# Reading a nanobody interface on a bacterial thioesterase

A lone tryptophan is the only aromatic residue in this site on a thioesterase from Gammaproteobacteria. It shares a surface of strands and loops with arginines, glutamates and a few small, uncharged residues. The binder is a nanobody (VHH) of 125 residues.

Target sequence: MEGLGFHRMVGTDPSGRAVVEYRVADHHCHAVAQGGYVTAWIDSAMARAVGAATNGEFGANTLEIKVSFYRPAMRGQLVTAEGWLDKLGRQIAFAEGELRDESGTVIAKGSSTIKLGKFARPESG

Starting nanobody: DVQLVESGGGLVQPGGSLRLSCAASGRTIRLYTVGWFRQAPGKEREFVVAIYRYGDTNDAVSLEGRFTISRDNAKNTVYLQINSLRPEDTAVYYCASGLLRRNGDIPKASDFHYWGQGTLVTVSS

Computed backbone of the complex, before any changes:
Amino acid sequence: MEGLGFHRMVGTDPSGRAVVEYRVADHHCHAVAQGGYVTAWIDSAMARAVGAATNGEFGANTLEIKVSFYRPAMRGQLVTAEGWLDKLGRQIAFAEGELRDESGTVIAKGSSTIKLGKFARPESG
Amino acid sequence: DVQLVESGGGLVQPGGSLRLSCAASGRTIRLYTVGWFRQAPGKEREFVVAIYRYGDTNDAVSLEGRFTISRDNAKNTVYLQINSLRPEDTAVYYCASGLLRRNGDIPKASDFHYWGQGTLVTVSS
Repeated sequence: MEGLGFHRMVGTDPSGRAVVEYRVADHHCHAVAQGGYVTAWIDSAMARAVGAATNGEFGANTLEIKVSFYRPAMRGQLVTAEGWLDKLGRQIAFAEGELRDESGTVIAKGSSTIKLGKFARPESG
Repeated sequence: DVQLVESGGGLVQPGGSLRLSCAASGRTIRLYTVGWFRQAPGKEREFVVAIYRYGDTNDAVSLEGRFTISRDNAKNTVYLQINSLRPEDTAVYYCASGLLRRNGDIPKASDFHYWGQGTLVTVSS
């Protein structure tokens, strides 16, 4: 996740909600933040919502993600990604997410289908 | 962890006014929804008012606009202004915070994950 411009973990709650702040940096941008970074910010929040709802027992493997872009995210902005679960099944979660600027204006909205995975410890560095 | 400390309760006469404070420590409350609940003797805890991350508010209609919430991000503090106090406003007032979004419904106590100890407001008859 290096290079995403992580600024702050705002918080999580056990109902399956996560809120994360990112700083929009030069390397995220052409004129404005590229859609791939906007997507990554929203995806991260939705994945963190799975961890929150499962008390850290399960990780998130995104199967599908759709993002609609409403407004540009601009260099230097502090943006807030929020993810939450619409449904948490035994193996599959359905999540939604949003990216907003400091005034609360929607930059993008997304949804995803997530496969729940148990944590495995990677043995590599 | 987040700690919330209410203050400003006391004995007041009917028709008077009172301002309660909710000071947060450990984390900034700018990025949380903060609400006030109250519990009168022998009654269930009930929602009073909330302020969401982006400044909009939601208040219980039965309180007729007598309760106003505000936030001072520099002091990491939320305030509850209570006007035209009535004997039925006698209760312990609790400050609470969570990551809930405004969704048109009255916030429930279960939507809030951090709570203060409460401050007693007594309105003399």

All structures and binding effects here are computed, and none is measured. Numbering runs sequentially along each chain and follows no antibody scheme. Every replacement is made in the binder and judged against the reference, meaning the best design so far.

## 1. L31M/R101H

The binder's Leu31, in CDR1, rests on target Val10 and Glu21. Its Arg101, in CDR3, forms a salt bridge with target Glu98 and lies against Arg17, Glu82 and Trp84, despite like charges nearby on Arg17 and Arg100. Would L31M/R101H hurt binding?

Yes, it is predicted to hurt, and no reliable pose emerges. Histidine is shorter than arginine and mostly neutral, so it may forfeit the salt bridge, but methionine could share the blame.

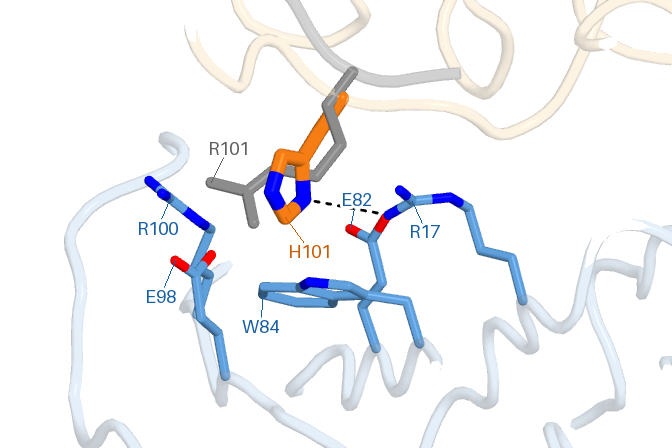
R101H near target Arg17, Glu82, Trp84, Glu98 and Arg100, with the old side chain gray, the new one orange and the target's residues blue. In every panel, a dashed line is a polar contact in that particular model; the text counts only contacts that most of the models share.

## 2. R30Y/R53T

Binder Arg30 in CDR1 pairs with target Glu21, and binder Arg53 in CDR2 with target Glu82. Does R30Y/R53T strengthen or weaken the modelled complex?

It weakens it, leaving the binder's placement uncertain. Neither new side chain is charged, so the loss of salt bridges is a likely cause, though the two effects cannot be separated.

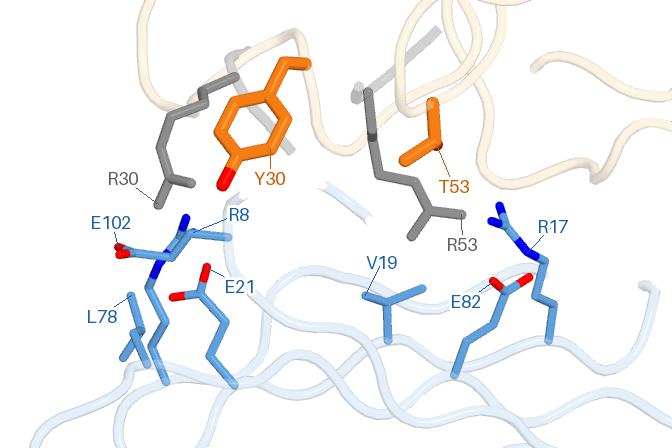
R30Y/R53T with target residues including Glu21 and Glu82.

## 3. R30G

Here only binder Arg30, the partner of target Glu21, changes. Is R30G expected to enhance or reduce affinity?

It is expected to reduce it, and the binder finds no dependable position. Glycine removes the charged side chain and loosens the backbone, suggesting that this arginine matters even with Arg53 intact.

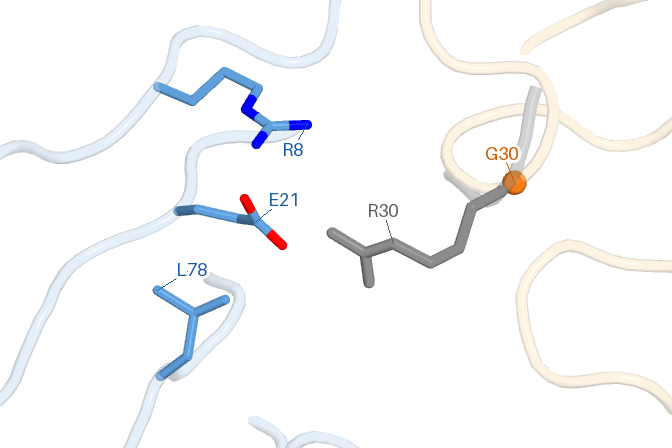
R30G laid onto the earlier design's pose, beside target Arg8, Glu21 and Leu78.

## 4. L99Y

Binder Leu99, in CDR3, sits against target Gly11, Thr12 and Val19. Would L99Y harm the binder's hold?

Yes, the prediction is a weaker hold, without a trustworthy pose. Leucine's compact, nonpolar branch may suit this patch of small residues better than a long, rigid ring with a hydroxyl.

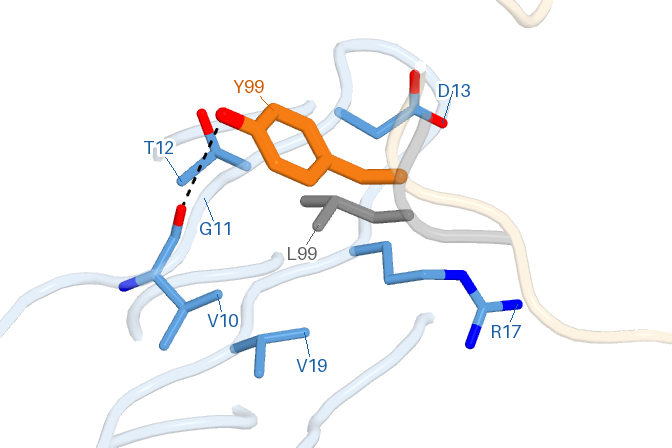
L99Y with target residues including Gly11, Thr12 and Val19.

## 5. Y54M

Binder Tyr54, in CDR2, leans on target Arg100 and Gly104. Does Y54M make the predicted complex stronger or weaker?

Weaker, and its geometry is unresolved. A flat ring can lie along an arginine or a glycine's exposed backbone, which flexible methionine probably does less well.

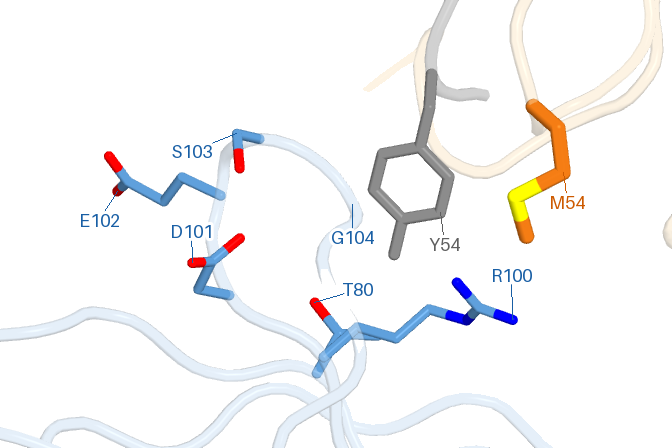
Y54M beside target Thr80 and the stretch from Arg100 to Gly104.

## 6. I106P

Binder Ile106 belongs to CDR3 but has no lasting contact with the target. Should I106P raise or lower affinity?

It is expected to do neither. Proline also stays clear of the target, and the loop apparently tolerates its rigidity. Ile106 is kept.

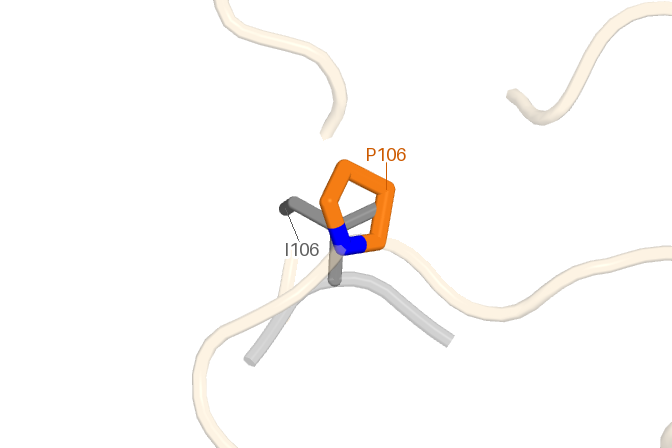
I106P, with no target residue close enough to be drawn.

## 7. L99E/H113K

In the binder's CDR3, Leu99 covers target Gly11, Thr12 and Val19, while His113 touches target Pro14. Would L99E/H113K hurt binding?

Yes, binding is predicted to suffer, with no convincing pose. Burying glutamate against an uncharged patch is plausibly costly, but lysine's part is unknown.

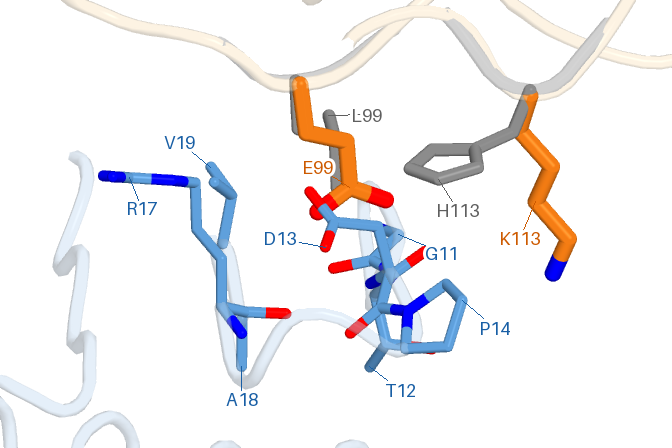
L99E/H113K laid onto the earlier design's pose, near target residues including Gly11, Thr12, Pro14 and Val19.

## 8. L99F/R101G

Binder Leu99 meets the patch around target Val19, and binder Arg101 reaches target Trp84 and Glu98. Does L99F/R101G strengthen or weaken the computed complex?

It weakens it, and the binder cannot be placed with confidence. Phenylalanine may fit poorly, as tyrosine seems to, while glycine offers neither arginine's charge nor its surface. Either could be responsible.

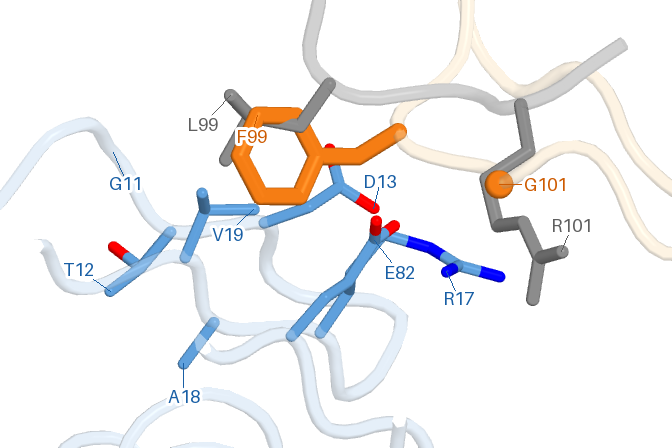
L99F/R101G with target residues including Gly11, Arg17, Val19 and Glu82.

## 9. I29L

Binder Ile29, in CDR1, makes no steady contact with the target. Is I29L expected to enhance or reduce affinity?

It is expected to enhance it, and this design becomes the reference. Leu29 does not engage the target either, so contacts do not explain the gain. Moving the side chain's branch might help shape the loop that carries Arg30.

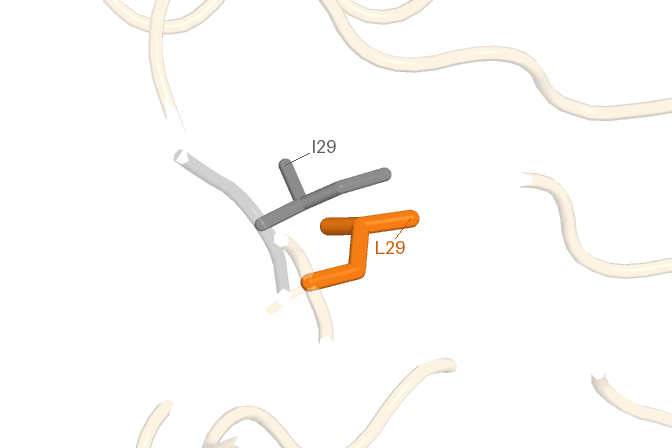
I29L, with no target residue near enough to appear.

## 10. L31F/Y54R

In the reference, binder Leu31 touches target Val10, Glu21 and Thr80, and binder Tyr54 lies on target Arg100 and Gly104. Would L31F/Y54R hurt binding?

Yes, it is predicted to hurt badly, and no reliable pose remains. The new arginine may be repelled by target Arg100, and phenylalanine may crowd its neighbors; the trial cannot tell these apart.

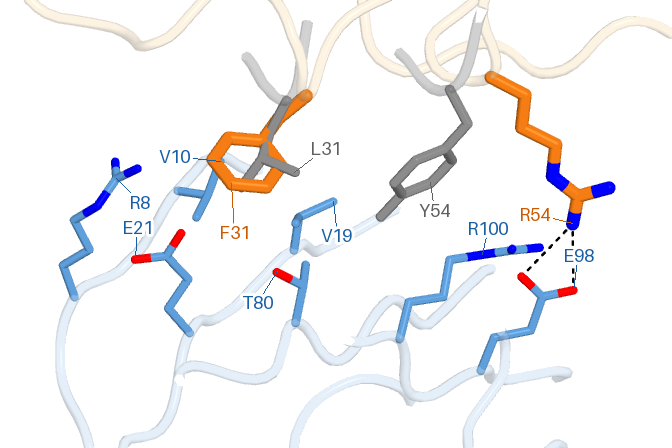
L31F/Y54R with target residues including Val10, Glu21, Thr80 and Arg100.

## 11. Y32W

Binder Tyr32, in CDR1, forms a hydrogen bond to the backbone of target Val10. Does Y32W strengthen or weaken the modelled complex?

It strengthens it greatly, and Trp32 joins Leu29 in the reference. Tryptophan retains the backbone hydrogen bond and also presses against Val10 and Gly11. Its broader ring probably adds buried surface where glycine leaves the strand accessible.

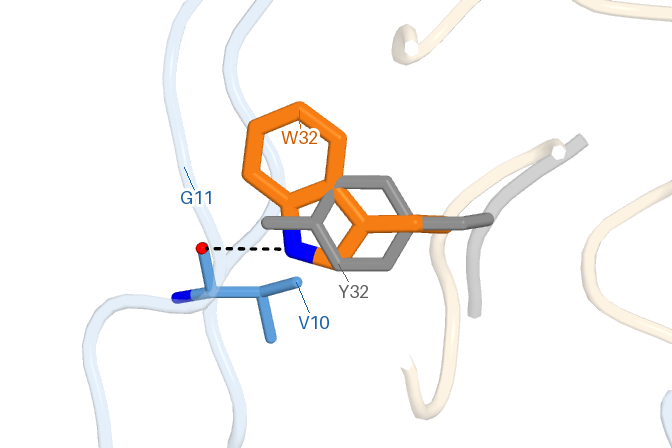
Y32W beside target Val10 and Gly11.

## 12. L31G

Binder Leu31 now rests on target Val10 and Glu21. Should L31G increase or decrease affinity?

No real change is expected, so Leu31 stays. Gly31 only grazes Val10. Elsewhere, binder Arg53 gains contact with target Val19 and binder Tyr54 with target Glu102, while binder Arg101 loses the packing and salt bridge it has with target Glu82 in the reference. These shifts may offset one another, and leucine's packing appears dispensable.

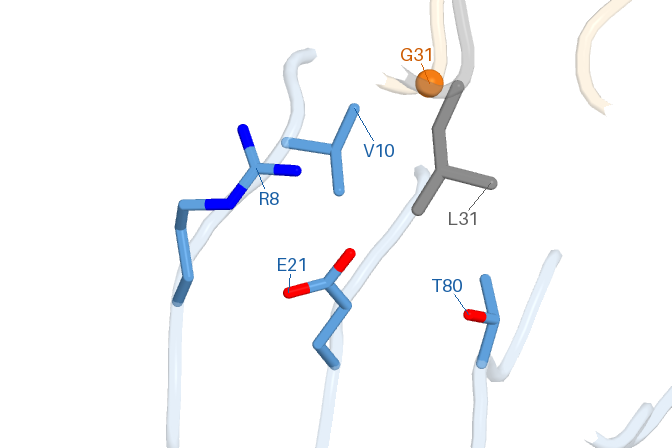
L31G near target Arg8, Val10, Glu21 and Thr80.

## 13. I106P

Binder Ile106 still makes no regular target contact. With Leu29 and Trp32 in place, would I106P hurt binding?

No, the prediction again shows no real effect, and the reference stands. Proline remains away from the interface, which probably explains why it matters so little.

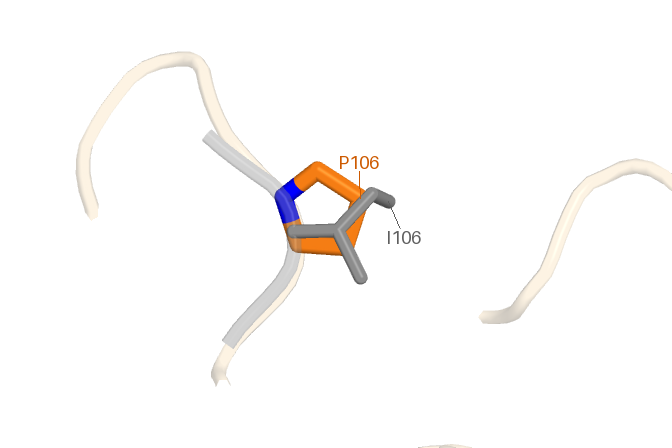
I106P, with no target residue within drawing range.

## 14. R30Q

Binder Arg30 bridges to target Glu21 while sitting near the like charge of target Arg8. Does R30Q strengthen or weaken the predicted complex?

It weakens it sharply. Gln30 merely brushes target Glu102, and binder Trp32 loses its hydrogen bond to target Val10. The salt bridge seems to outweigh any repulsion from Arg8, and may hold CDR1 in position.

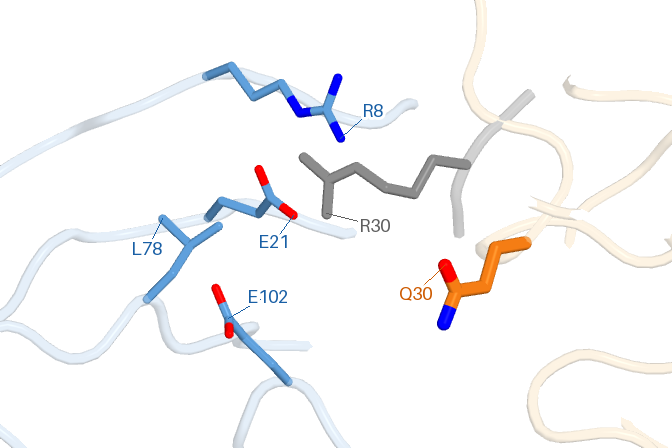
R30Q with target Arg8, Glu21, Leu78 and Glu102.

## 15. I106Y

Binder Ile106 lies outside the contact surface. Is the larger ring of I106Y expected to enhance or reduce affinity?

It is expected to do neither, and isoleucine remains. Tyrosine makes no consistent contact, so extra bulk here apparently gains nothing.

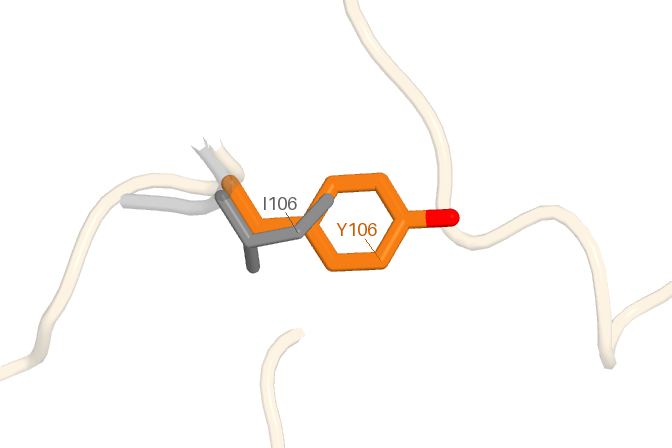
I106Y, with no target residue close enough to show.

## 16. D105N/H113Q

In CDR3, binder Asp105 has no steady target partner. Binder His113 now forms a hydrogen bond with target Asp13 and lies against Asp13 and Pro14. Would D105N/H113Q hurt binding?

No, it is predicted to help, and both replacements enter the reference. Gln113 forms a hydrogen bond to the backbone of target Thr12 and still touches Asp13, while Asn105 stays out of contact. The flexible amide may suit the strand, or removing a negative charge may help near an acidic surface. Neither replacement can be credited alone.

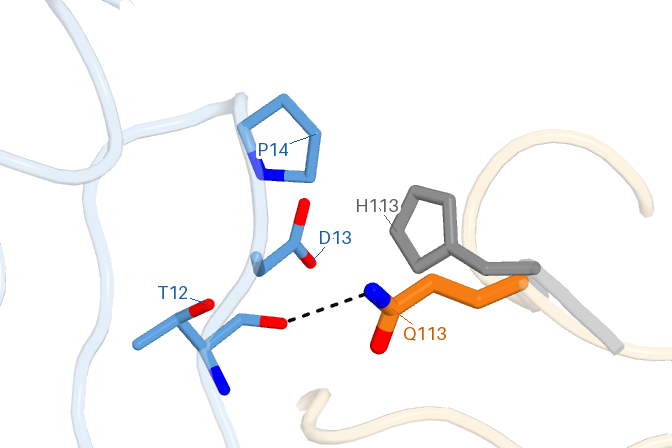
H113Q beside target Thr12, Asp13 and Pro14.

## 17. R30F

In the new reference, binder Arg30 still pairs with target Glu21, close to target Arg8. Does R30F strengthen or weaken the modelled complex?

It weakens it severely, leaving no credible pose. An aromatic ring could in principle lie against Arg8, but that apparently cannot make up for the lost charge pair.

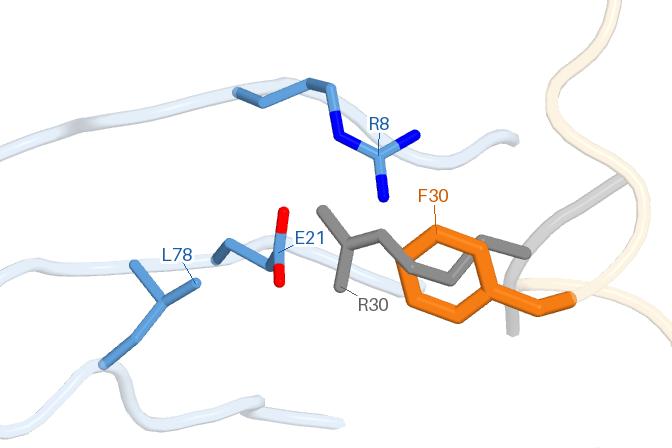
R30F laid onto the earlier design's pose, near target Arg8, Glu21 and Leu78.

## 18. R30Q

Binder Arg30 has the same neighbors, target Glu21 and Arg8. With Asn105 and Gln113 present, is R30Q expected to enhance or reduce affinity?

A large reduction is expected, this time without a dependable pose, so the reference is unchanged. Glutamine can form hydrogen bonds, but it probably lacks the charge and reach needed here.

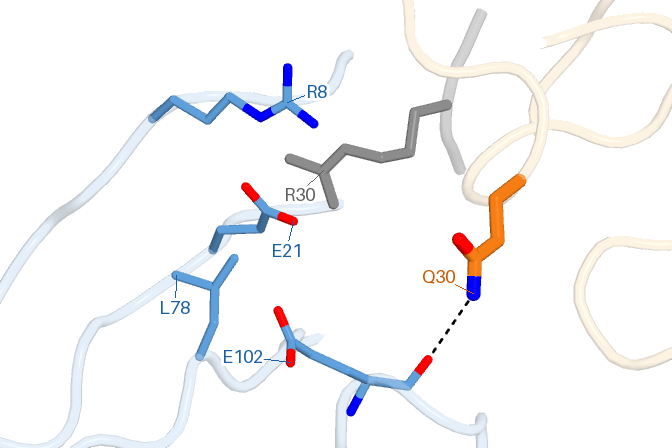
R30Q shown among target Arg8, Glu21, Leu78 and Glu102.

## What this target wants from a binder

The best design carries I29L/Y32W/D105N/H113Q. It is predicted to bind far better than the starting nanobody, and its interface is modelled with confidence.

Final nanobody: DVQLVESGGGLVQPGGSLRLSCAASGRTLRLWTVGWFRQAPGKEREFVVAIYRYGDTNDAVSLEGRFTISRDNAKNTVYLQINSLRPEDTAVYYCASGLLRRNGNIPKASDFQYWGQGTLVTVSS

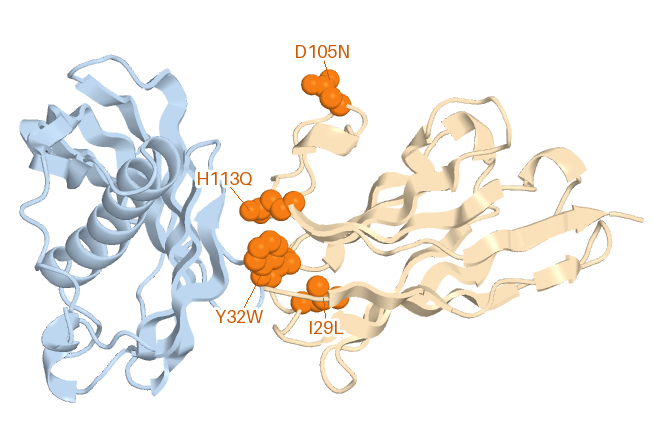
The whole final complex, with the target pale blue, the binder pale orange and the side chains that differ from the start as orange spheres.

In the binder's CDR1, the predictions favor arginine at 30, facing target Glu21, and tryptophan at 32, combining a backbone hydrogen bond with packing at target Val10. Leucine is preferred at 29, although it makes no steady contact.

In CDR2 and CDR3, they favor tyrosine at 54 against target Arg100 and Gly104, and compact leucine at 99 over target Gly11, Thr12 and Val19. Binder Arg53 pairs with target Glu82, and binder Arg101 pairs with Glu82 and Glu98 while resting on Trp84. Both look worth keeping, though neither is tested alone. Glutamine at 113, reaching the backbone of target Thr12, is supported only together with asparagine at 105.

Binder position 106 accepts proline or tyrosine, and 31 accepts glycine, with no predicted gain. The predictions argue against methionine at 54 and tyrosine at 99 and, less directly, against phenylalanine or glutamate at 99. Above all, they warn against giving up the positive charge at 30.